# Nanobody variants against a bacterial damage-inducible protein

Target, a bacterial damage-inducible protein: MRSIRYSTKFKKNLELMIRRGKDVETIKVVIAALAEGRMLDRKYKDHALTGNFVGFRDCHIEPDWILIYRIEDEILYLEKTGTHSDLFR

Starting nanobody, numbered sequentially along the chain: EVQLVESGGGLVQPGRSLTLSCAASGSITDDDVVGWYRQAPGKQRELVAAIVLLITSYADSVKGRFTISRDNAKNSIYLQMNSLRPEDTALYYCARTGDSFSDKTYWGQGTQVTVSS

A model of the two together, with the target as the first chain:
């Protein structure tokens, strides 16, 4: 399994989503699967980003709840999370 | 400057249980990334269980048998190991990393777990 690190931004992003009433158990399932090296269910639309974001991955916890992460040297880095508006405006 | 001290290892028969403890010299908070690693002779050190922001995760080889927990009031991290197997024989290390993208991990000295008939 991979060790996990998180950014200060990810922590603040997650706190905001919880304040908005999102179920934290939903993202925990996805993060645990990623750390354990399991393939994500197709519904999470997990995919690599390209161009200037090479090395990052995007998956959808819910249709408008995104997790941005990367994997480097067997470490899972949790970079950002939030809605499309939160992350891409 | 954080010190970690593991205890609770020993020699046990297959199928038995052990609880490992890890005492930290400084405060542990929910922001800390904590975990248990193990290293068998001639093998690379492997992460077997971790807690990150109340998220627990486990290596496939221990999932369903091992449980990691944390008691912040006692500055302690625990590993409950049930249904032990000979392949669980290893030196077990507690580890702590801060809440940032730090590469610095603090390690204990390790506690030996030996599972044999």
């Amino acid at each position: 399994m991979r060790s996990i690190r998180y950014s200060t931004k990810f922590k603040k992003n997650l706190e905001l989503m919880i304040r908005r009433g999102k179920d934290v158990e939903t993202i925990k399932v996805v993060i645990a699967a990623l750390a354990e090296g399991r393939m994500l269910d197709r519904k999470y639309k997990d995919h690599a980003l390209t161009g200037n974001f090479v090395g990052f991955r995007d998956c959808h916890i819910e249709p408008d709840w995104i997790l941005i992460y990367r994997i480097e040297d067997e470490i899972l880095y949790l970079e950002k999370t939030g809605t499309h508006s939160d992350l891409f405006r | 400057e954080v010190q970690l001290v593991e205890s609770g290892g020993g020699l046990v028969q297959p199928g038995r249980s052990l609880t490992l403890s890890c005492a930290a010299s400084g405060s542990i908070t929910d922001d800390d990334v904590v975990g248990w690693y193990r290293q068998a002779p001639g093998k690379q050190r492997e992460l077997v269980a971790a807690i990150v922001l109340l998220i627990t995760s486990y290596a496939d080889s221990v999932k369903g048998r091992f449980t990691i927990s944390r008691d912040n009031a006692k500055n302690s991290i625990y590993l409950q190991m049930n249904s032990l197997r000979p392949e669980d024989t290893a030196l077990y290390y507690c580890a702590r990393t801060g809440d940032s993208f730090s590469d610095k991990t603090y390690w204990g000295q390790g506690t030996q777990v030996t599972v044999s008939s």

No binder described here was made or assayed; all structures and binding effects are predictions.

## 1. p.Asp99Gly

With the starting nanobody as the current lead, the CDR3 substitution p.Asp99Gly left predicted binding about the same. Asp99 had rested against target Tyr6, which glycine only grazed. The acidic side chain therefore appeared to contribute little, and the lead was unchanged.

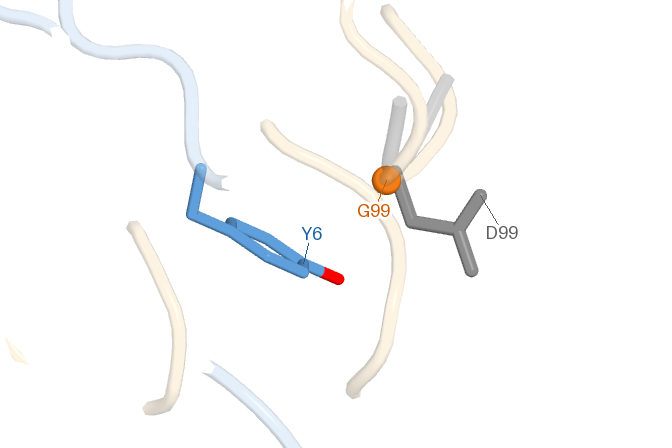
Close-up of p.Asp99Gly near target Tyr6, with the old side chain gray, the new one orange and target residues blue. These views use one predicted model apiece and draw its polar contacts as dashes; the text counts only contacts that most of the models share.

## 2. p.Asp99Leu

Predicted binding was much weaker with p.Asp99Leu, which was dropped. Aspartate had contacted target Tyr6, but this candidate could not be placed reliably on the target. Although leucine often suits an aromatic neighbor, the tolerance of glycine suggested that its bulk or hydrophobicity was unwelcome here.

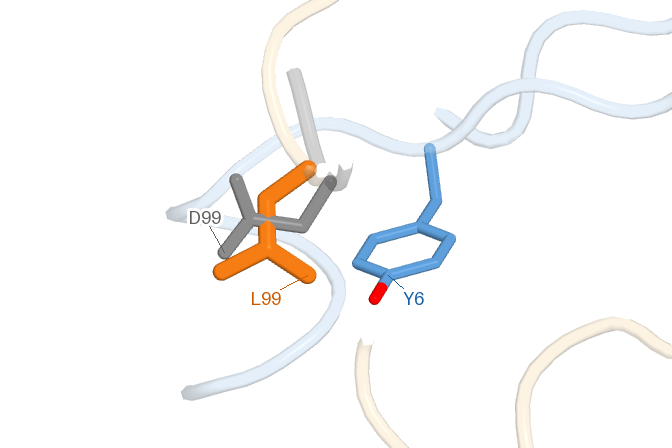
The p.Asp99Leu substitution beside target Tyr6.

## 3. p.Phe101His

The CDR3 substitution p.Phe101His made little difference to predicted binding and was not kept. Phe101 had lain against target Arg5, Tyr6, Ser7, Tyr77 and Glu79, whereas the smaller, more polar histidine held no consistent contact. The contacts did not explain why this loss was tolerated.

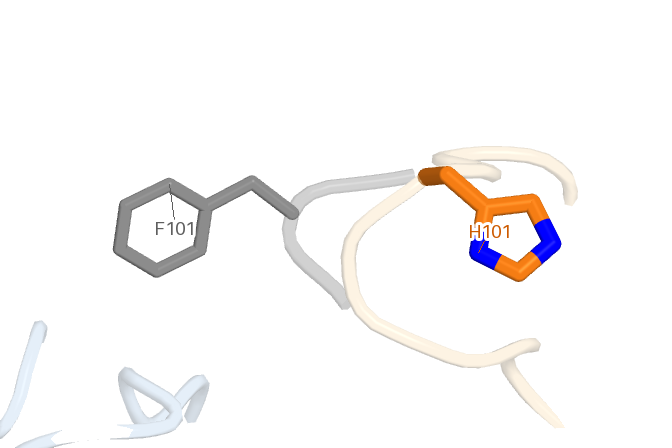
The p.Phe101His site, with the old binder overlaid on the new pose and no target residue close enough to draw.

## 4. p.Phe101Met

With p.Phe101Met, predicted binding roughly matched the current lead. Methionine retained contact with target Tyr6, Ser7 and Tyr77 but gave up Arg5 and Glu79. A flexible hydrophobic chain apparently could stand in for the ring, although without advantage, so Phe101 stayed.

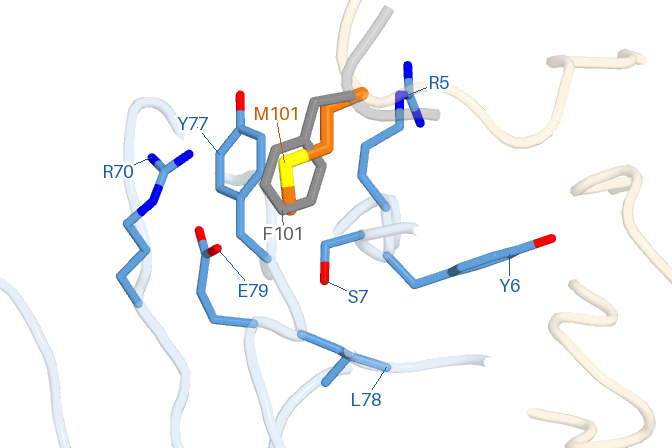
The p.Phe101Met substitution among target Arg5, Tyr6, Ser7, Arg70, Tyr77, Leu78 and Glu79.

## 5. p.Thr56Ile

In CDR2, p.Thr56Ile left predicted binding essentially unchanged and was not adopted. Both side chains only brushed target Ala32, offering little surface for the added hydrophobicity. Elsewhere, binder Leu54 gained contact with target Lys28, while binder Thr105 lost its hydrogen bond to target Arg5.

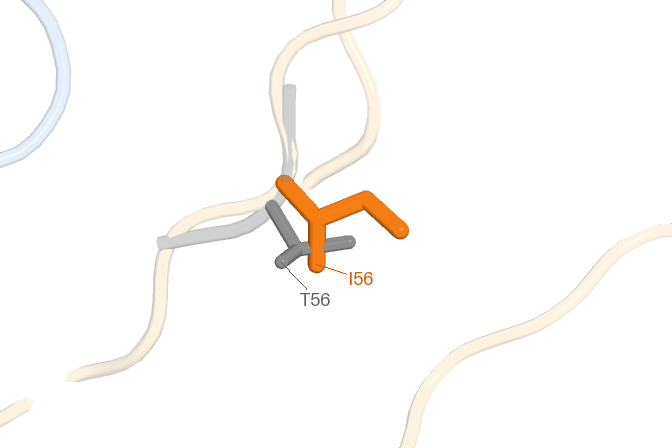
The p.Thr56Ile site, with no target residue near enough to draw.

## 6. p.Val52Met and p.Asp99Ile

Together, p.Val52Met and p.Asp99Ile were predicted to diminish binding greatly, and neither was kept. CDR2 Val52 had nestled against target Ile4 and Tyr6, and Asp99 against Tyr6. No dependable binding arrangement emerged. Crowding near the tyrosine was plausible, but neither substitution could be singled out.

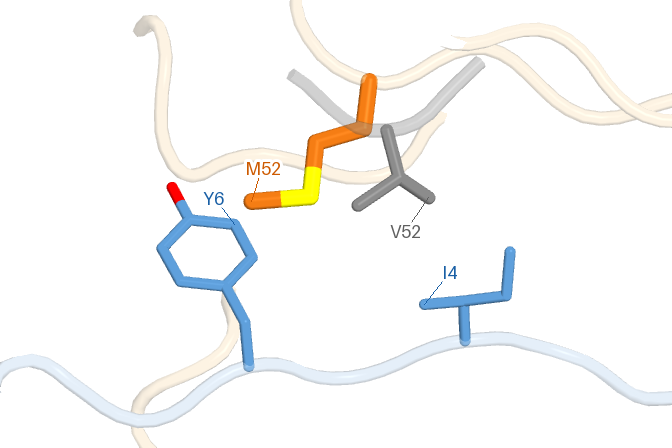
The p.Val52Met substitution near target Ile4 and Tyr6, with the candidate overlaid on the earlier pose.

## 7. p.Asp31Tyr and p.Val33Phe

The CDR1 pair p.Asp31Tyr and p.Val33Phe gave much weaker predicted binding and was discarded. Asp31 had formed a salt bridge with target Lys11 and a backbone hydrogen bond to target Tyr6, which binder Val33 also contacted. The new placement was uncertain; the missing charge, the two large rings or both may have been responsible.

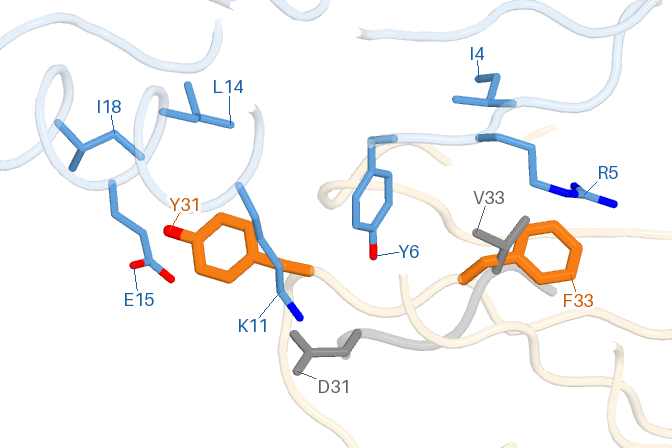
The p.Asp31Tyr and p.Val33Phe substitutions near target Ile4, Arg5, Tyr6, Lys11, Leu14, Glu15 and Ile18.

## 8. p.Asp99Asn and p.Ser100Ala

Combining p.Asp99Asn and p.Ser100Ala had no clear effect on predicted binding, and the current lead stood. Asparagine, similar in size to aspartate, preserved contact with target Tyr6, again suggesting that the charge was dispensable. Alanine lacked serine's faint contact with target Arg5, and binder Thr105 lost its hydrogen bond to that arginine.

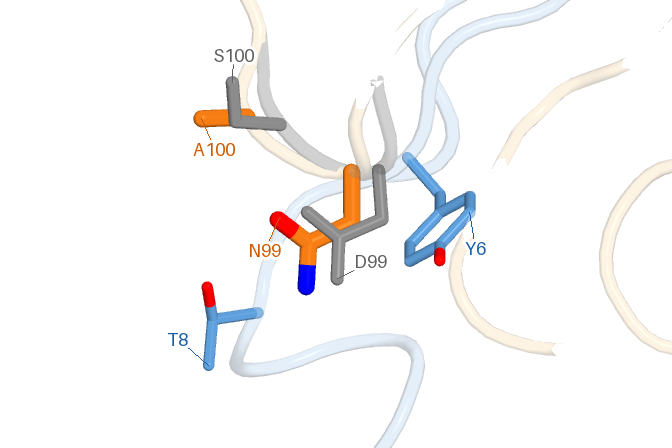
The p.Asp99Asn and p.Ser100Ala substitutions near target Tyr6 and Thr8.

## 9. p.Asp31Glu and p.Asp99Tyr

The candidate carrying p.Asp31Glu and p.Asp99Tyr had far weaker predicted binding and was set aside. Both aspartates had engaged target Tyr6, and Asp31 also target Lys11, but the new contacts could not be established. Since glutamate preserved the charge at 31, its extra length or the bulk of Tyr99 may have mattered.

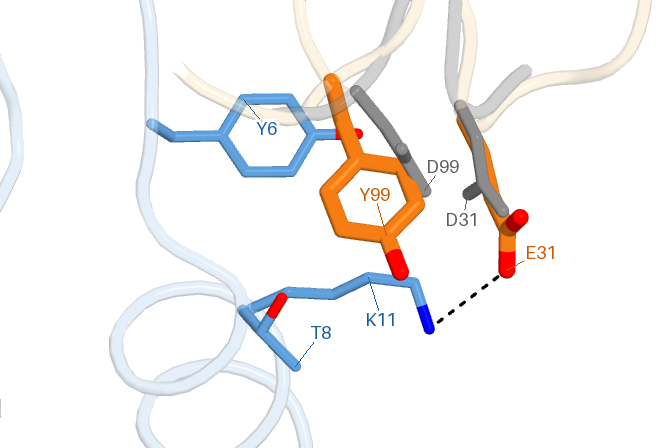
The p.Asp31Glu and p.Asp99Tyr substitutions near target Tyr6, Thr8 and Lys11.

## 10. p.Tyr58Lys and p.Thr105Val

Pairing p.Tyr58Lys with p.Thr105Val was predicted to diminish binding sharply, so neither advanced. CDR2 Tyr58 had made a backbone hydrogen bond to target Glu36, and CDR3 Thr105 a hydrogen bond to target Arg5. No reliable complex was obtained. Earlier candidates had lost the Thr105 bond harmlessly, which cast suspicion on Lys58 without isolating it.

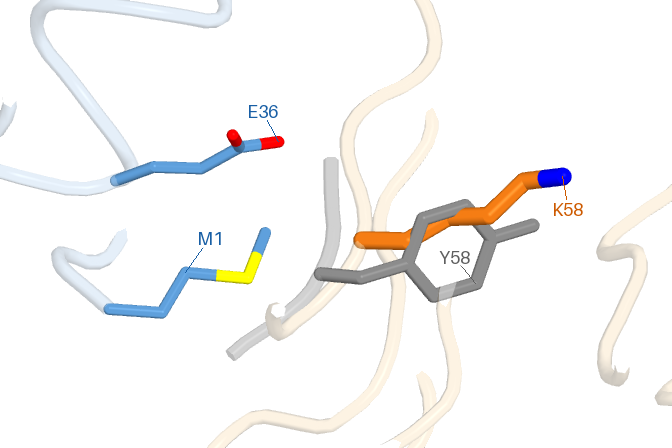
The p.Tyr58Lys substitution near target Met1 and Glu36.

## 11. p.Ala50Leu and p.Tyr58Gly

Predicted binding was weaker with p.Ala50Leu and p.Tyr58Gly in CDR2, and both were dropped. Ala50 had lightly touched target Met1, and Tyr58 had bonded to target Glu36; the new geometry was unresolved. Leucine may have crowded its surroundings, or glycine may have loosened the backbone.

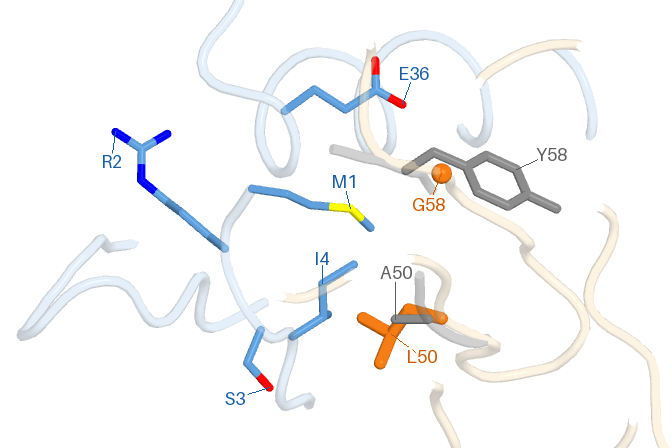
The p.Ala50Leu and p.Tyr58Gly substitutions near target Met1, Arg2, Ser3, Ile4 and Glu36.

## 12. p.Asp99Met

Alone, p.Asp99Met was predicted to diminish binding and was not retained. Aspartate's contact with target Tyr6 gave way to an ill-defined complex. The penalty was smaller than with leucine, perhaps because an unbranched chain adapts more readily to limited space.

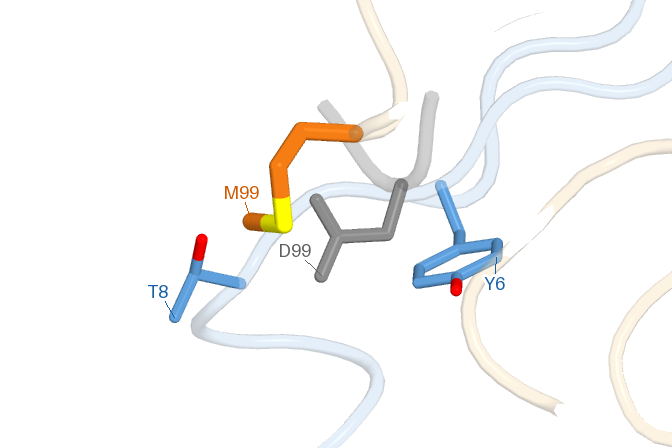
The p.Asp99Met substitution near target Tyr6 and Thr8.

## 13. p.Ser100Gly and p.Asp103Gly

The CDR3 pair p.Ser100Gly and p.Asp103Gly was predicted to boost binding, and this candidate became the current lead. Ser100 had only skimmed target Arg5, and Asp103 had lacked a stable contact. Gly100 now formed a hydrogen bond between its backbone and that of target Tyr6, and Gly103 a backbone hydrogen bond to Arg5. Glycine's conformational freedom plausibly let the loop fit this target strand more closely.

Binder Phe101 also reached target Leu78, and binder Asp60 no longer lay near the like-charged target Glu36. The hydrogen bond from binder Thr105 to Arg5 was lost.

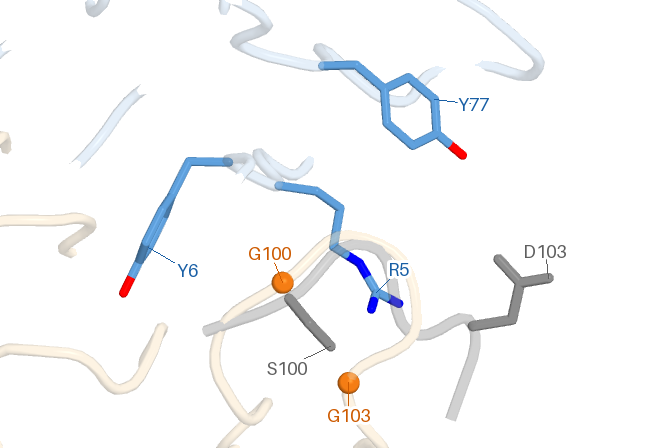
The p.Ser100Gly and p.Asp103Gly substitutions near target Arg5, Tyr6 and Tyr77.

## 14. p.Asp99Pro

Adding p.Asp99Pro made predicted binding stronger, and it was carried forward. Proline touched target Tyr6 more lightly than aspartate had, so direct contact did not explain the gain. Its compact ring may have steadied the now glycine-rich loop.

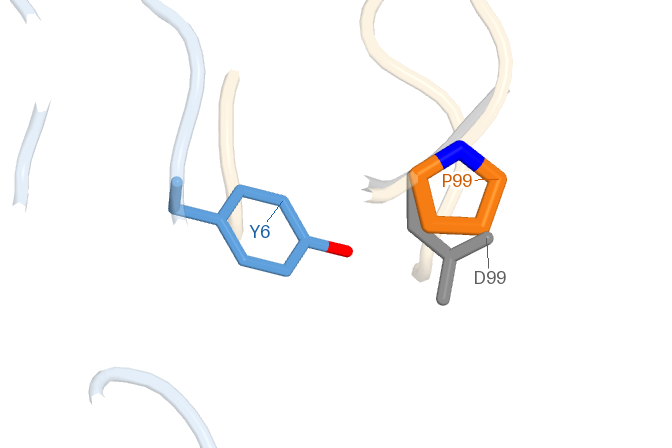
The p.Asp99Pro substitution beside target Tyr6.

## 15. p.Val52Leu

With p.Val52Leu, predicted binding was far weaker than for the current lead, which kept valine. Val52 had fitted against target Ile4 and Tyr6, whereas the leucine candidate found no convincing placement. Such a cost for one extra carbon and shifted branching suggested a tight, shape-sensitive site.

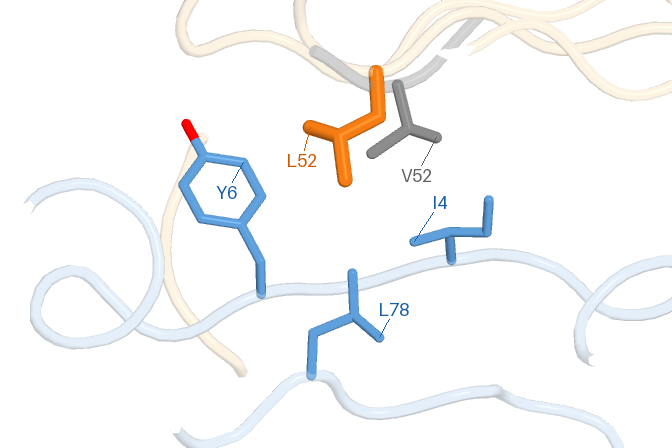
The p.Val52Leu substitution near target Ile4, Tyr6 and Leu78.

## 16. p.Gly100Ser

The reversion p.Gly100Ser was predicted to diminish binding, so glycine stayed. Serine lost the backbone hydrogen bond with target Tyr6 and only grazed Arg5 and Tyr6. Binder Phe101 lost target Leu78, although binder Leu54 gained a backbone hydrogen bond to target Lys28. This isolated a benefit of Gly100, while that of Gly103 remained untested on its own.

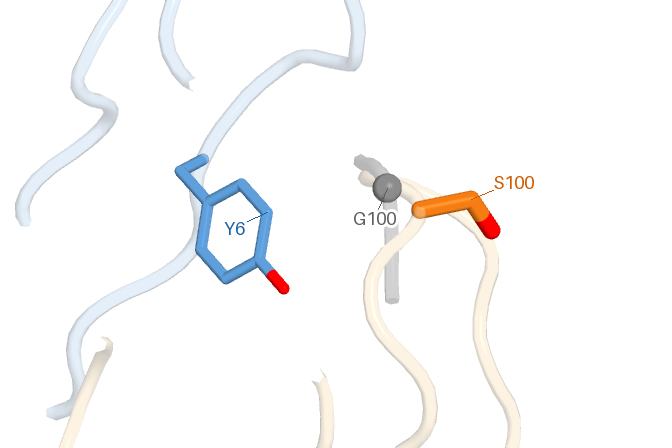
The p.Gly100Ser substitution beside target Tyr6.

## 17. p.Val33Thr

In CDR1, p.Val33Thr gave stronger predicted binding and entered the current lead. Valine had pressed against target Tyr6, while the similarly shaped but polar threonine only brushed Ile4 and Tyr6. Binder Leu54 gained a backbone hydrogen bond to target Lys28, and binder Gly100 lost its bond with Tyr6. This exchange did not clearly explain the gain, but suggested that the Gly100 bond was not essential.

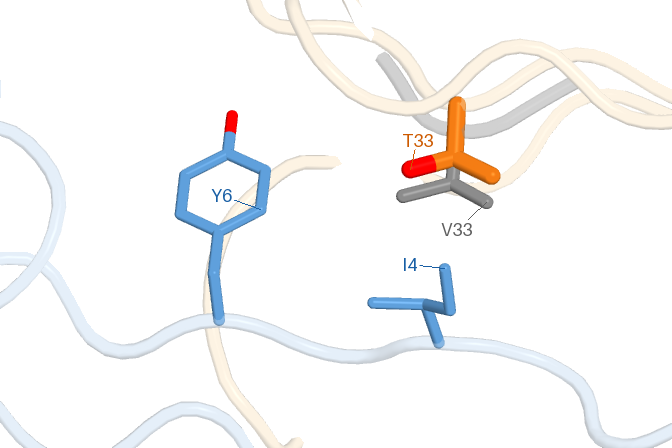
The p.Val33Thr substitution near target Ile4 and Tyr6.

## 18. p.Leu54Ile and p.Ala59Leu

The CDR2 pair p.Leu54Ile and p.Ala59Leu was predicted to boost binding greatly, and both were kept. In place of Leu54's backbone hydrogen bond to target Lys28, Ile54 settled against Leu14, Val24 and Lys28 on the target's helices. Leu59 touched target Met1 less than alanine had. Better hydrophobic packing at 54 was thus a plausible cause, although neither substitution was examined alone.

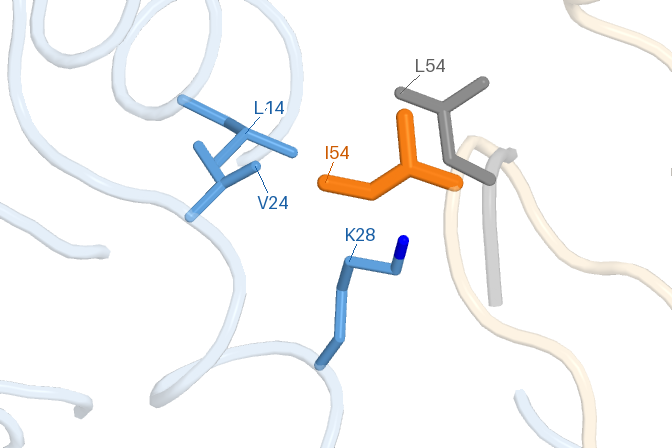
The p.Leu54Ile substitution near target Leu14, Val24 and Lys28.

## What the predictions favor

Candidate 18 was the best overall, with far stronger predicted binding than the start. It carried p.Val33Thr, p.Leu54Ile, p.Ala59Leu, p.Asp99Pro, p.Ser100Gly and p.Asp103Gly, and its interface was modelled with confidence.

Its sequence: EVQLVESGGGLVQPGRSLTLSCAASGSITDDDTVGWYRQAPGKQRELVAAIVLIITSYLDSVKGRFTISRDNAKNSIYLQMNSLRPEDTALYYCARTGPGFSGKTYWGQGTQVTVSS

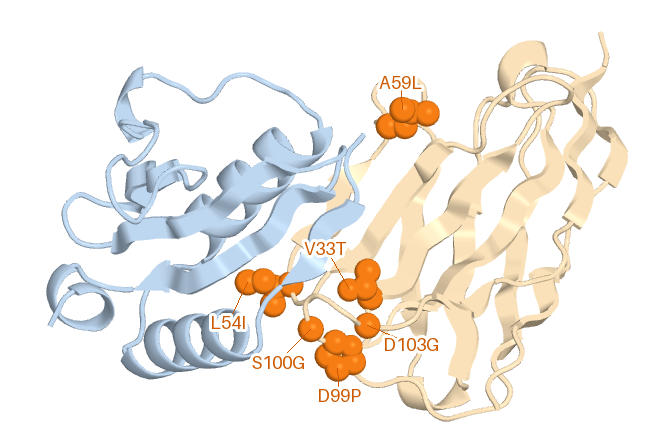
The whole final complex, with the target pale blue, the binder pale orange and side chains that differ from the start as orange spheres.

The predictions favored a close hydrophobic fit around target Tyr6 and the neighboring helices. Binder Val52, Leu53 and Pro99 all contacted Tyr6 in the final complex, while Ile54 and Ile55 together covered target Leu14, Val24, Lys28, Ile31 and Ala32. Binder Phe101 spanned target residues 5–7 and 77–79, although histidine and methionine had been tolerated there in the starting design. Framework Leu47 lay against target Met1 and Ser3.

The favored polar contacts paired binder Asp31 with target Lys11, and binder Lys63 and Tyr58 with target Glu36. Small residues suited CDR3, with proline at 99, glycine at 100 and a backbone hydrogen bond from Gly103 to target Arg5. Threonine was preferred to valine at binder position 33.

The predictions argued against enlarging binder Val52 or placing bulky hydrophobic side chains at 99. Replacing binder Asp31 or Tyr58, or enlarging residue 33 or 50, also looked risky, although that evidence came only from paired substitutions.